Substitutions in an antibody Fv against a plant U-box domain

The target was the U-box domain of U-box domain-containing protein 33 from Arabidopsis thaliana.

Target sequence: IAPPYFICPIFQEVMQDPHVAADGFTYEAEAIRAWLDSEHDTSPMTNVKLSHTSLIANHALRSAIQEWLQHHL

Starting antibody Fv, numbered sequentially along each chain: VH: QVQLVQSGAEVKKPGASVKVSCKGSGYIDHSLNSHWVRQAPGQRLEWIGEILLFNRNTKYNQKFKGRVTLTVDISASTAYMELSSLRSEDTAVYYCARWLVRPPQRIWGQGTLVTVSS VL: DVVMTQSPLSLPVTPGEPASISCRSSQSLLFSEGRSLLNWYLQKPGQSPQLLIYGASRRASGVPDRFSGSGSGTDFTLKISRVEAEDVGVYYCMQGLGGQGTFGQGTKVEIK

Predicted complex (target, then binder):
């Protein structure tokens, strides 16, 4: 059972490449990129307009997820 | 490949409601949303609204707010658009569309003709 | 209220020659870092619309290289480098700013 913070809000799966968007939420990179490419300028979570489209890799979370997966595979 | 199949043509009287379905067939991986668009005869395409598949949040064109309801049945891979208080100017072909992630593309249903006449 | 204006509204073409369609927005569609919320669609006769270009310049899956999009902010162009008979139909630009979709009037491309 994965911690909630490991789960992408869009894909509803454990993230492989977590990225932080302008809304402060973390998503699977592919999911949030598709969201932005599909005619959206708002947060998928809050519906508030995003200030930018830059995404920042969450290296610490990725490491935590990968460590958790090792113990549960 | 993935297809969207819409329900058949409808003939309605003013004041009635119509509910159009849009079923996904084939493999659909990580669809984000269901959009609805219409096209009256000889007119441009007109956006109606969007429902997000992962959390069911909706956005509506203000022109239709109060008359349109978008819903989804995830287990049946089917989205629905219900338009109430129909008027003759609602006569149009209604399309559904979805944005797929893999590969990135927008796919469309075949269209559903709704005719509103006295 | 975002107004999308296309020109020309009718575009007769000779196969093998280039074609260009303009789309102008009443408001900037620039989102961030050069991204513009502008898509191009083709509706072939008797068919549903199909996505050609998204994000102003990105070709959708399966769209031939002869189609290209350019522009940013308020002025956008769709180019077909060498028109083929299968390219006939109505081309629409669409904006997605603020969660509201707005289509241009359409440009009817037909063989002359």
């Amino acid at each position: 059972i994965a911690p909630p913070y490991f789960i992408c809000p869009i894909f509803q799966e454990v993230m492989q490449d977590p990225h932080v968007a302008a809304d402060g939420f973390t998503y699977e990179a592919e999911a949030i990129r598709a969201w932005l490419d599909s005619e959206h300028d708002t947060s998928p979570m809050t519906n508030v307009k995003l200030s930018h489209t830059s995404l920042i890799a969450n290296h610490a979370l990725r490491s935590a997820i990968q460590e958790w997966l090792q113990h549960h595979l | 490949q993935v297809q969207l199949v819409q329900s058949g043509a409808e003939v309605k009287k003013p004041g009635a409601s119509v509910k159009v379905s849009c079923k996904g067939s084939g493999y659909i991986d990580h669809s984000l949303n269901s959009h609805w668009v219409r096209q009256a005869p000889g007119q441009r395409l007109e956006w109606i609204g969007e429902i997000l598949l992962f959390n069911r949040n909706t956005k509506y064109n203000q022109k239709f707010k109060g008359r349109v309801t978008l819903t989804v049945d995830i287990s049946a891979s089917t989205a629905y658009m219900e338009l109430s208080s129909l008027r003759s100017e609602d006569t149009a072909v209604y399309y559904c569309a979805r944005w797929l992630v893999r590969p990135p593309q927008r796919i469309w249903g075949q269209g559903t003709l709704v005719t509103v006449s006295s | 209220d975002v107004v999308m204006t296309q020109s020309p509204l009718s575009l007769p073409v000779t196969p093998g020659e280039p074609a260009s369609i303009s789309c102008r927005s009443s408001q900037s569609l620039l989102f961030s870092e050069g991204r513009s919320l502008l898509n191009w669609y083709l509706q072939k006769p008797g068919q549903s619309p199909q996505l050609l270009i998204y994000g102003a310049s990105r070709r959708a899956s399966g769209v031939p290289d002869r189609f290209s999009g350019s522009g940013s902010g308020t002025d956008f162009t769709l180019k077909i480098s060498r028109v083929e008979a299968e390219d006939v139909g109505v081309y629409y630009c669409m904006q997605g700013l603020g969660g509201q979709g707005t289509f241009g009037q359409g440009t009817k491309v037909e063989i002359k």

All structures and binding effects described here were computed, not measured.

The first trial made two light-chain substitutions, E to D at position 33 and M to H at position 94. Predicted binding was essentially unchanged, so the starting design remained the running best. In CDR-L1, the shorter acid traded a hydrogen bond with target S54 for one with T53, while in CDR-L3 the histidine lost most of methionine's contact with target E39. A gain and a loss may have cancelled.

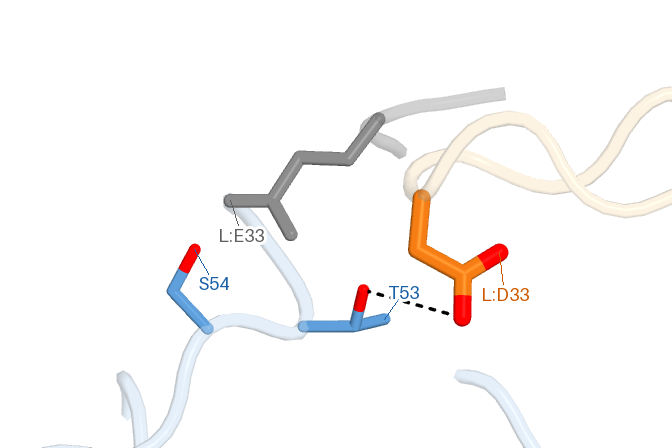
Light-chain E to D at position 33, with the old side chain gray, the new one orange, and target T53 and S54 blue. In every panel, a dashed line is a polar contact in that particular model; the discussion ignores those that don't recur across predictions.

Trial 2 combined heavy-chain R to M at position 106 with light-chain R to S at position 35 and Y to W at position 54. This was predicted to weaken binding and was dropped. Heavy-chain R106 had formed a salt bridge with target E39, and light-chain R35 with target D37. Both vanished, while the framework tryptophan lay against D37 as tyrosine had. Losing positive charge beside this acidic stretch was a plausible cause.

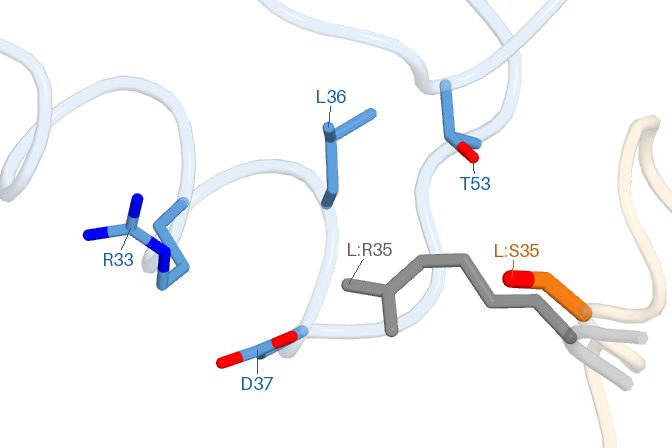
Light-chain R to S at position 35, with target R33, L36, D37 and T53.

Trial 3 paired heavy-chain N to D at position 33 with light-chain G to Q at position 98. The pair was predicted to strengthen binding slightly and became the running best. The CDR-H1 aspartate only grazed target S38 and H40, and the CDR-L3 glutamine kept glycine's backbone hydrogen bond to target D41. These contacts did not explain the gain.

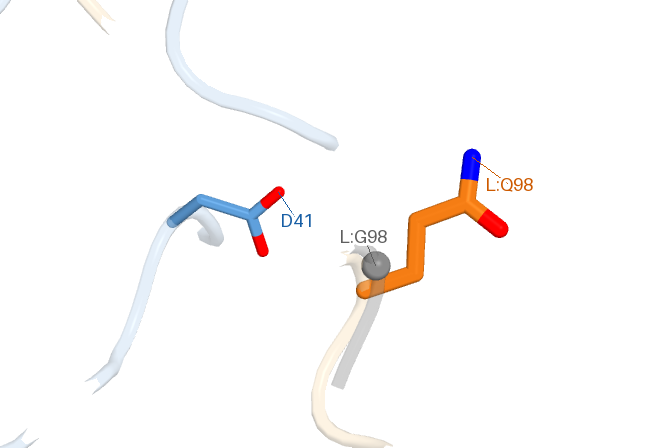
Light-chain G to Q at position 98, with target D41.

In trial 4, heavy-chain H to Y at position 30 and L to I at position 32 joined light-chain Q to N at position 98. Predicted binding weakened, and none was kept. Tyrosine preserved the contacts with target F11 and E13, isoleucine those with target A34 and W35, and asparagine added a hydrogen bond to target K49. Heavy-chain F54 left target W35 but gained other neighbors, so the cause was unclear.

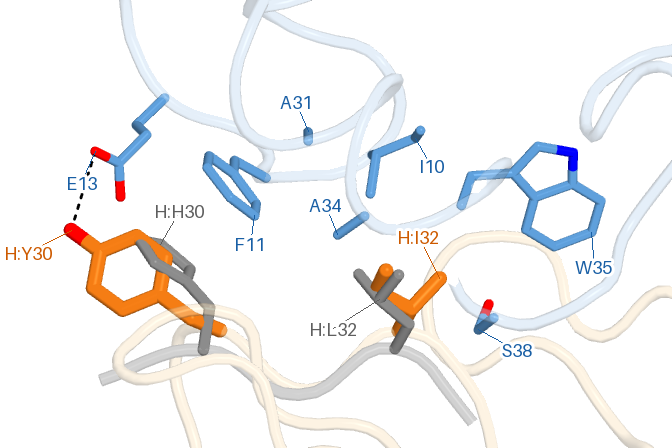
Heavy-chain H to Y at position 30 and L to I at position 32, with target F11, E13, A34 and W35.

Trial 5 introduced heavy-chain R to P at position 102 and light-chain Q to V at position 98. Together they were predicted to weaken binding and were discarded. The CDR-H3 salt bridge to target E30 disappeared, as did the CDR-L3 backbone hydrogen bond to target D41. Proline and branched valine both restrict backbone shape, so either could have disturbed its loop.

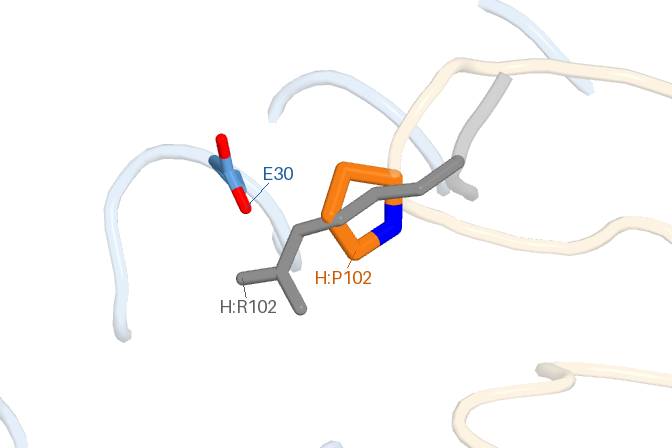
Heavy-chain R to P at position 102, with target E30.

Trial 6 made light-chain E to D at position 33 alone. It was predicted to strengthen binding slightly and was carried forward. In the running best, glutamate had no lasting contact, whereas aspartate settled against target H52 and T53 and hydrogen-bonded to the backbone and side chains of T53 and S54. Being one methylene shorter apparently placed the carboxylate where this loop offered donors.

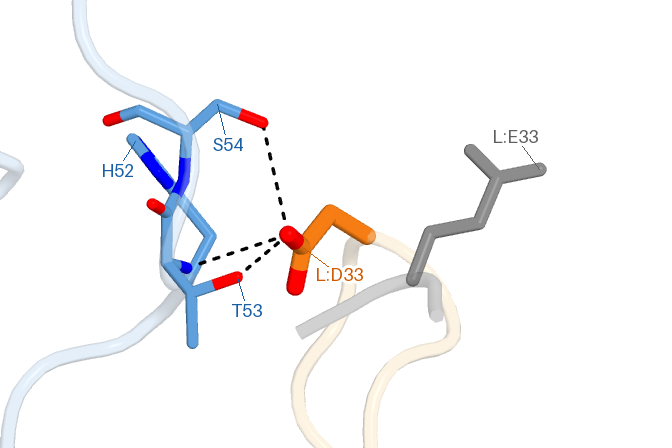
Light-chain E to D at position 33, with the old binder overlaid on the new pose beside target H52, T53 and S54.

Heavy-chain H to M at position 30 and light-chain Q to S at position 98 made up trial 7. Predicted binding held level, and the running best stood. Methionine kept the contact with target F11 but lost histidine's hydrogen bond to target E13. Serine retained the backbone bond to target D41 and also bonded through its hydroxyl, perhaps compensating.

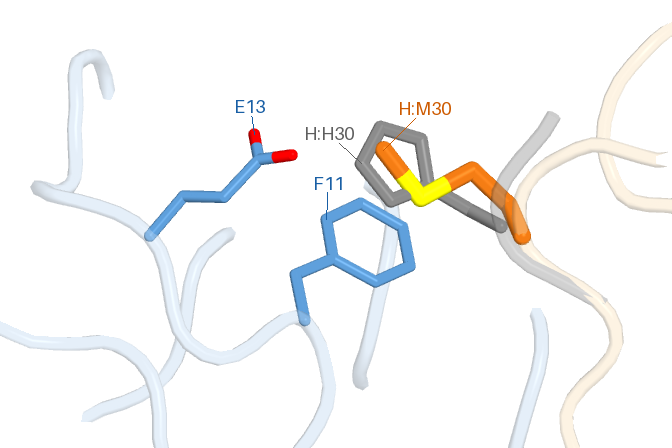
Heavy-chain H to M at position 30, with target F11 and E13.

Trial 8 changed light-chain D to Y at position 33, which was predicted to weaken binding and was rejected. Tyrosine found no stable partner, and aspartate's hydrogen bonds to target T53 and S54 were gone. A bulky ring seemed unable to stand in for a compact carboxylate at this polar loop.

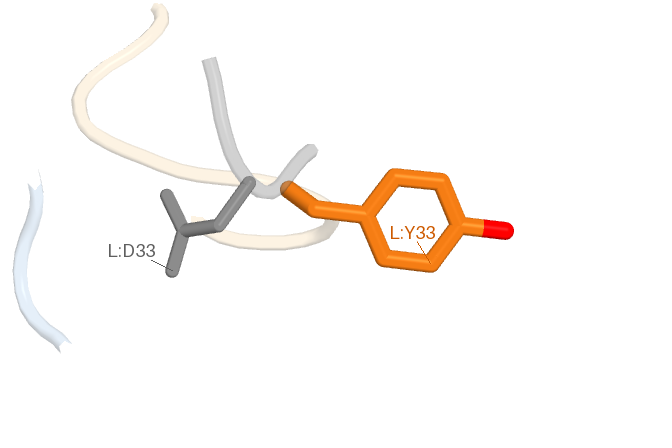
Light-chain D to Y at position 33, with the old binder overlaid on the new pose and no target residue near enough to draw.

Trial 9 altered CDR-H2 with heavy-chain F to Y at position 54 and K to N at position 59. There was little predicted effect on binding, and neither was retained. Tyrosine kept the ring against target I10 and W35 and added a hydrogen bond to the backbone of target P44. The shorter asparagine lost lysine's bonds to target T42 and N47, possibly offsetting that addition.

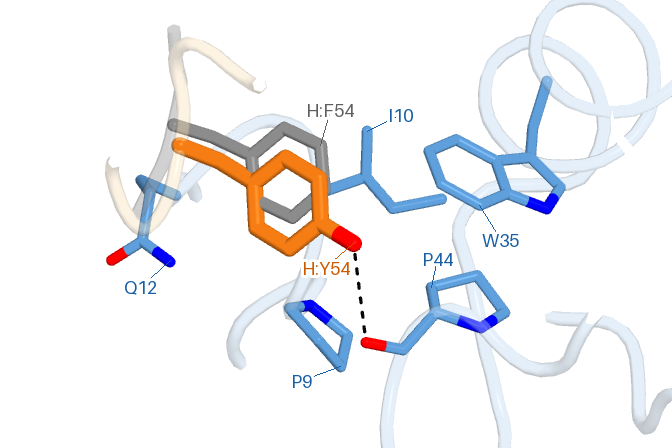
Heavy-chain F to Y at position 54, with target I10, W35 and P44.

Trial 10 coupled heavy-chain D to L at position 29 with light-chain D to E at position 33. Binding was predicted to weaken, so both were set aside. Heavy-chain position 29 had no persistent contact with either side chain. The light-chain glutamate lost aspartate's hold on target H52, T53 and S54, again suggesting that length mattered even when charge was conserved.

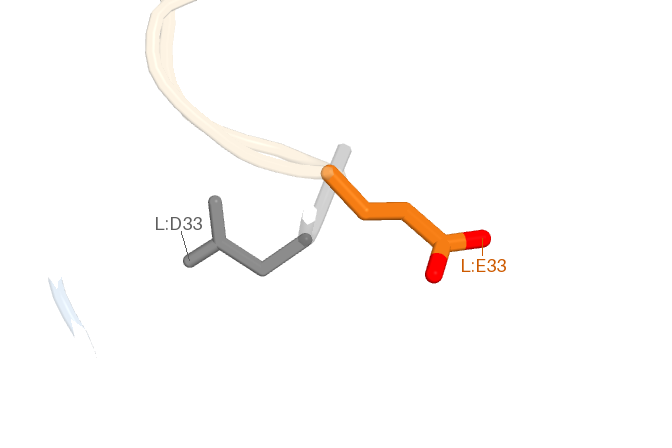
Light-chain D to E at position 33, with the old binder overlaid on the new pose and no target residue within drawing range.

Trial 11 made three light-chain substitutions: S to R at position 32, D to H at position 33 and G to K at position 96. The set was predicted to weaken binding and was not kept. Arginine leaned on target H52 but gave up serine's bonds to the backbone of target S51, and histidine bonded to target S54 but not T53. Lysine gained a hydrogen bond to target H40, which may have been too little to repay the CDR-L1 losses.

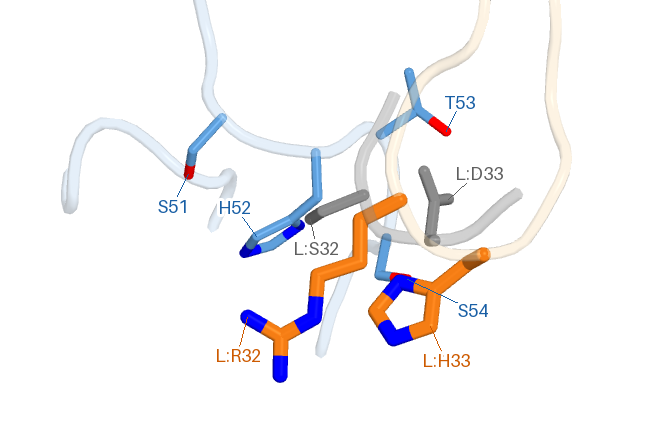
Light-chain S to R at position 32 and D to H at position 33, with target S51 through S54.

In trial 12, heavy-chain H to I at position 30 accompanied light-chain L to Q at position 37. Predicted binding was about the same, leaving the running best in place. Isoleucine touched target F11 but could not hydrogen-bond to E13. Glutamine exchanged leucine's nonpolar contact with target L36 for bonds to the backbone of target E39 and H40. Overall, the trades seemed to balance.

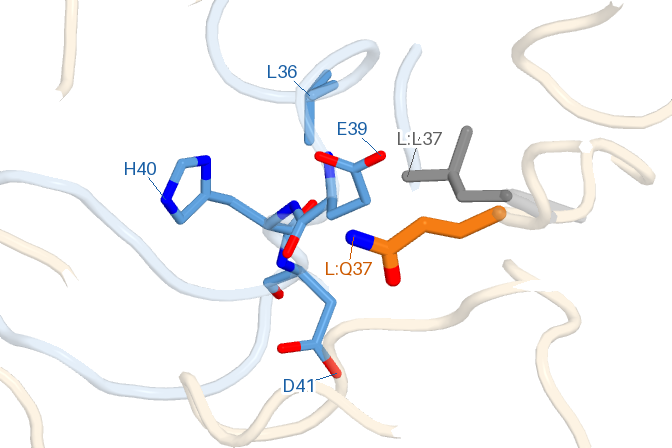
Light-chain L to Q at position 37, with target L36, E39, H40 and D41.

Trial 13 brought together heavy-chain S to D at position 34, heavy-chain R to G at position 56 and light-chain G to S at position 96. They were predicted to strengthen binding and formed the new running best. Where glycine had only skimmed the target, serine hydrogen-bonded to the backbone of target E39. Neither heavy-chain position made steady contact before or after, but heavy-chain L52 and N57 now reached target P44. Glycine may have let CDR-H2 settle differently, although no single substitution could be credited.

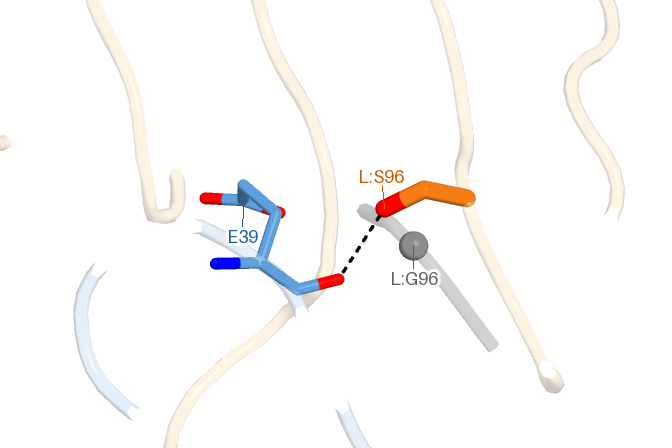
Light-chain G to S at position 96, with target E39.

Trial 14 tested heavy-chain H to L at position 30 with light-chain S to N at position 32. Modelled binding weakened, and the pair was dropped. Leucine stayed against target F11 without the bond to E13, while asparagine gained a bond to the backbone of target S51. Other nonpolar replacements for this histidine had appeared in neutral trials, so losses elsewhere, including the bond from light-chain S96 to target E39, may have mattered more.

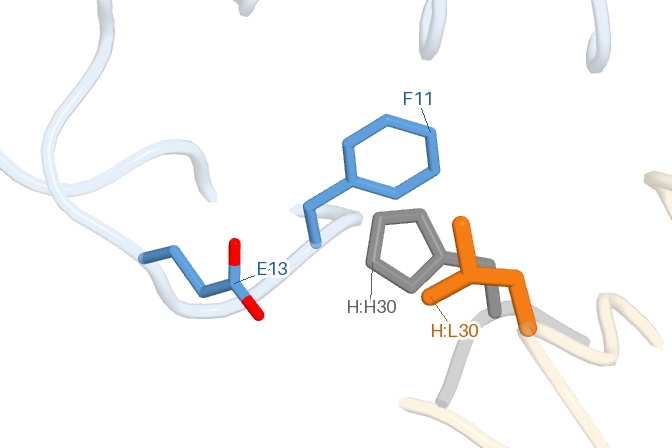
Heavy-chain H to L at position 30, with target F11 and E13.

Trial 15 changed neighbors in CDR-L1, light-chain S to T at position 36 and L to R at position 37. These were predicted to weaken binding and went no further. Threonine lost serine's faint contact with target E39. Arginine bonded to the backbone of target H40 but gave up leucine's fit against target E39 and D41. Adding positive charge near these acids was apparently not sufficient.

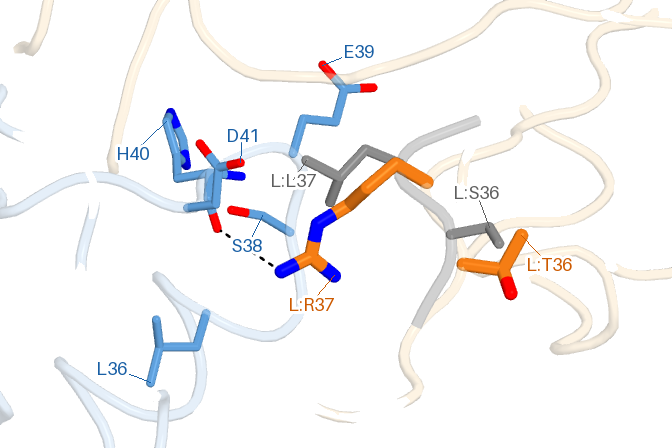
Light-chain S to T at position 36 and L to R at position 37, with target E39, H40 and D41.

Trial 16 paired heavy-chain L to A at position 52 with light-chain A to S at position 56. Binding was predicted to strengthen slightly, and both entered the running best. Alanine still touched target W35 but no longer P44, while the CDR-L2 position remained without steady contact. Hydrogen bonds involving backbone atoms appeared from heavy-chain F54, N57 and T58 to target Q12, M45 and N47, respectively. The smaller side chain may have let CDR-H2 lie closer, though it was not tested alone.

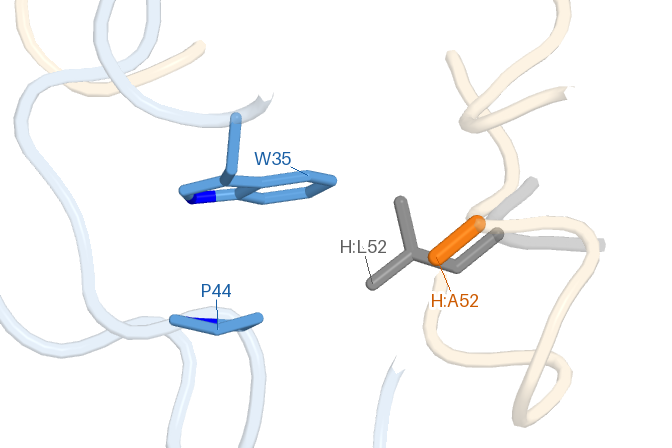
Heavy-chain L to A at position 52, with target W35 and P44.

Trial 17 reversed a charge with heavy-chain R to D at position 102. Predicted binding barely moved, and arginine was retained. The salt bridge to target E30 was lost and aspartate found no partner. That bridge therefore seemed dispensable, which pointed to proline's rigidity or the light-chain valine as the likelier problem in trial 5.

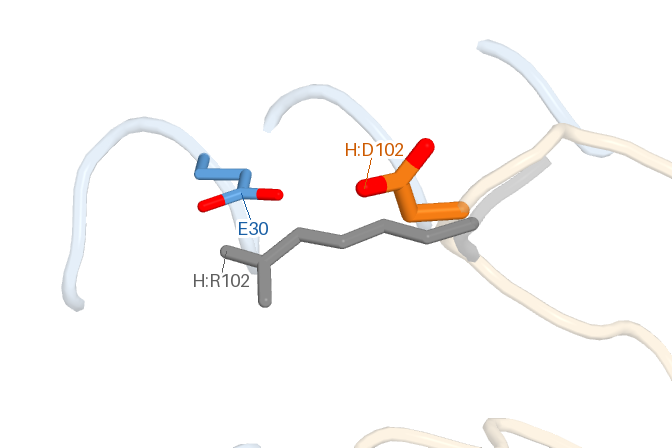
Heavy-chain R to D at position 102, with target E30.

Trial 18 combined heavy-chain H to I at position 30 with light-chain G to N at position 99. No clear change in binding was predicted, and neither was adopted. Isoleucine again kept target F11 and lost E13. In CDR-L3, asparagine replaced glycine's marginal contact with target D41 by a bond to the backbone of target N47, perhaps making up the difference.

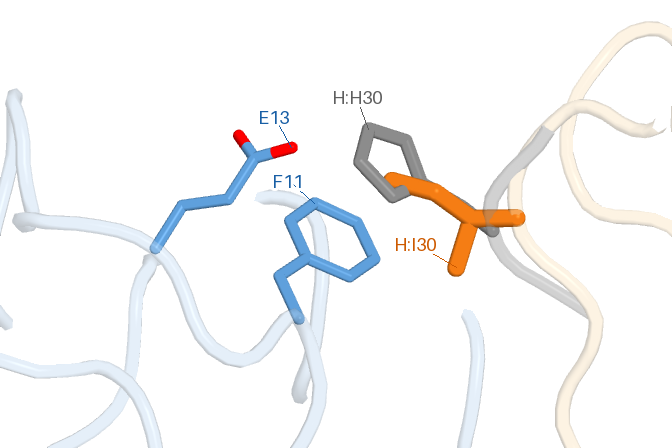
Heavy-chain H to I at position 30, with target F11 and E13.

Trial 19 made light-chain Y to K at position 54 and Q to R at position 98. Predicted binding stayed similar, so the running best was unchanged. Lysine rested against target E39, which tyrosine had only brushed, and arginine kept the backbone bond to target D41. Light-chain R35 and R58 gained salt bridges to target E39 as R58 lost its bridge to target D37, suggesting a rearrangement with little net benefit.

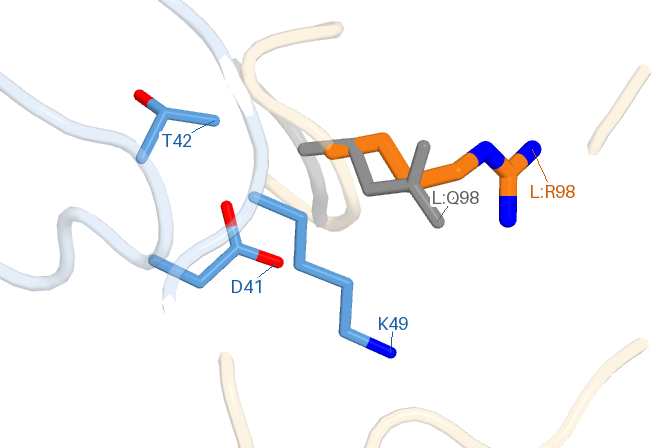
Light-chain Q to R at position 98, with target D41, T42 and K49.

The overall best was the design from trial 16: VH: QVQLVQSGAEVKKPGASVKVSCKGSGYIDHSLDDHWVRQAPGQRLEWIGEIALFNGNTKYNQKFKGRVTLTVDISASTAYMELSSLRSEDTAVYYCARWLVRPPQRIWGQGTLVTVSS VL: DVVMTQSPLSLPVTPGEPASISCRSSQSLLFSDGRSLLNWYLQKPGQSPQLLIYGSSRRASGVPDRFSGSGSGTDFTLKISRVEAEDVGVYYCMQSLQGQGTFGQGTKVEIK

It was predicted to bind far more strongly than the start, with a confidently modelled interface. Its heavy chain carried N to D at position 33, S to D at 34, L to A at 52 and R to G at 56. Its light chain carried E to D at position 33, A to S at 56, G to S at 96 and G to Q at 98.

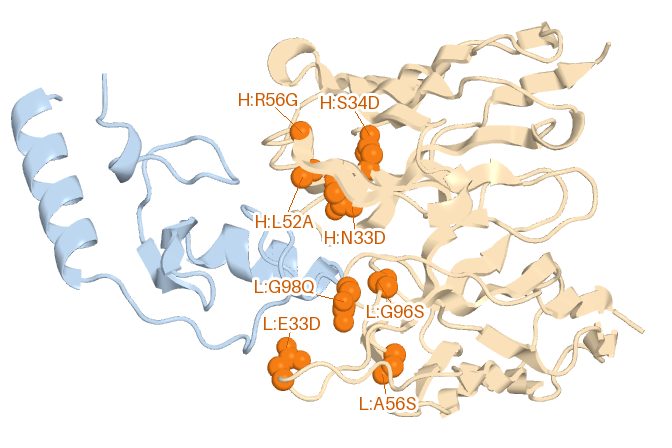
The whole final complex, with the target pale blue, the binder pale orange and side chains that differ from the start as orange spheres.

The predictions favored a binder that covered the target's nonpolar patch with its heavy chain. An aromatic ring at heavy-chain position 54 met target I10, W35 and P44, while heavy-chain H30, L32 and V101 together covered target F11, A34 and W35. Small residues at heavy-chain positions 52 and 56 accompanied added hydrogen bonding along target P44 to N47, although each arrived with other substitutions.

On the light chain, the predictions favored arginines at positions 35 and 58 beside target D37, leucine at 37 against target E39 and D41, and a residue at 98 that preserved the backbone bond to target D41. Serine at light-chain position 96 belonged to a favorable combination. The best-isolated preference was for a short acid, aspartate, at light-chain position 33 beside target T53.

The predictions argued against larger residues at that position and, less certainly, against removing heavy-chain R106 and light-chain R35 together, or pairing proline at heavy-chain position 102 with valine at light-chain position 98. An extra hydrogen bond or charge often brought no predicted gain when an existing contact was lost alongside it.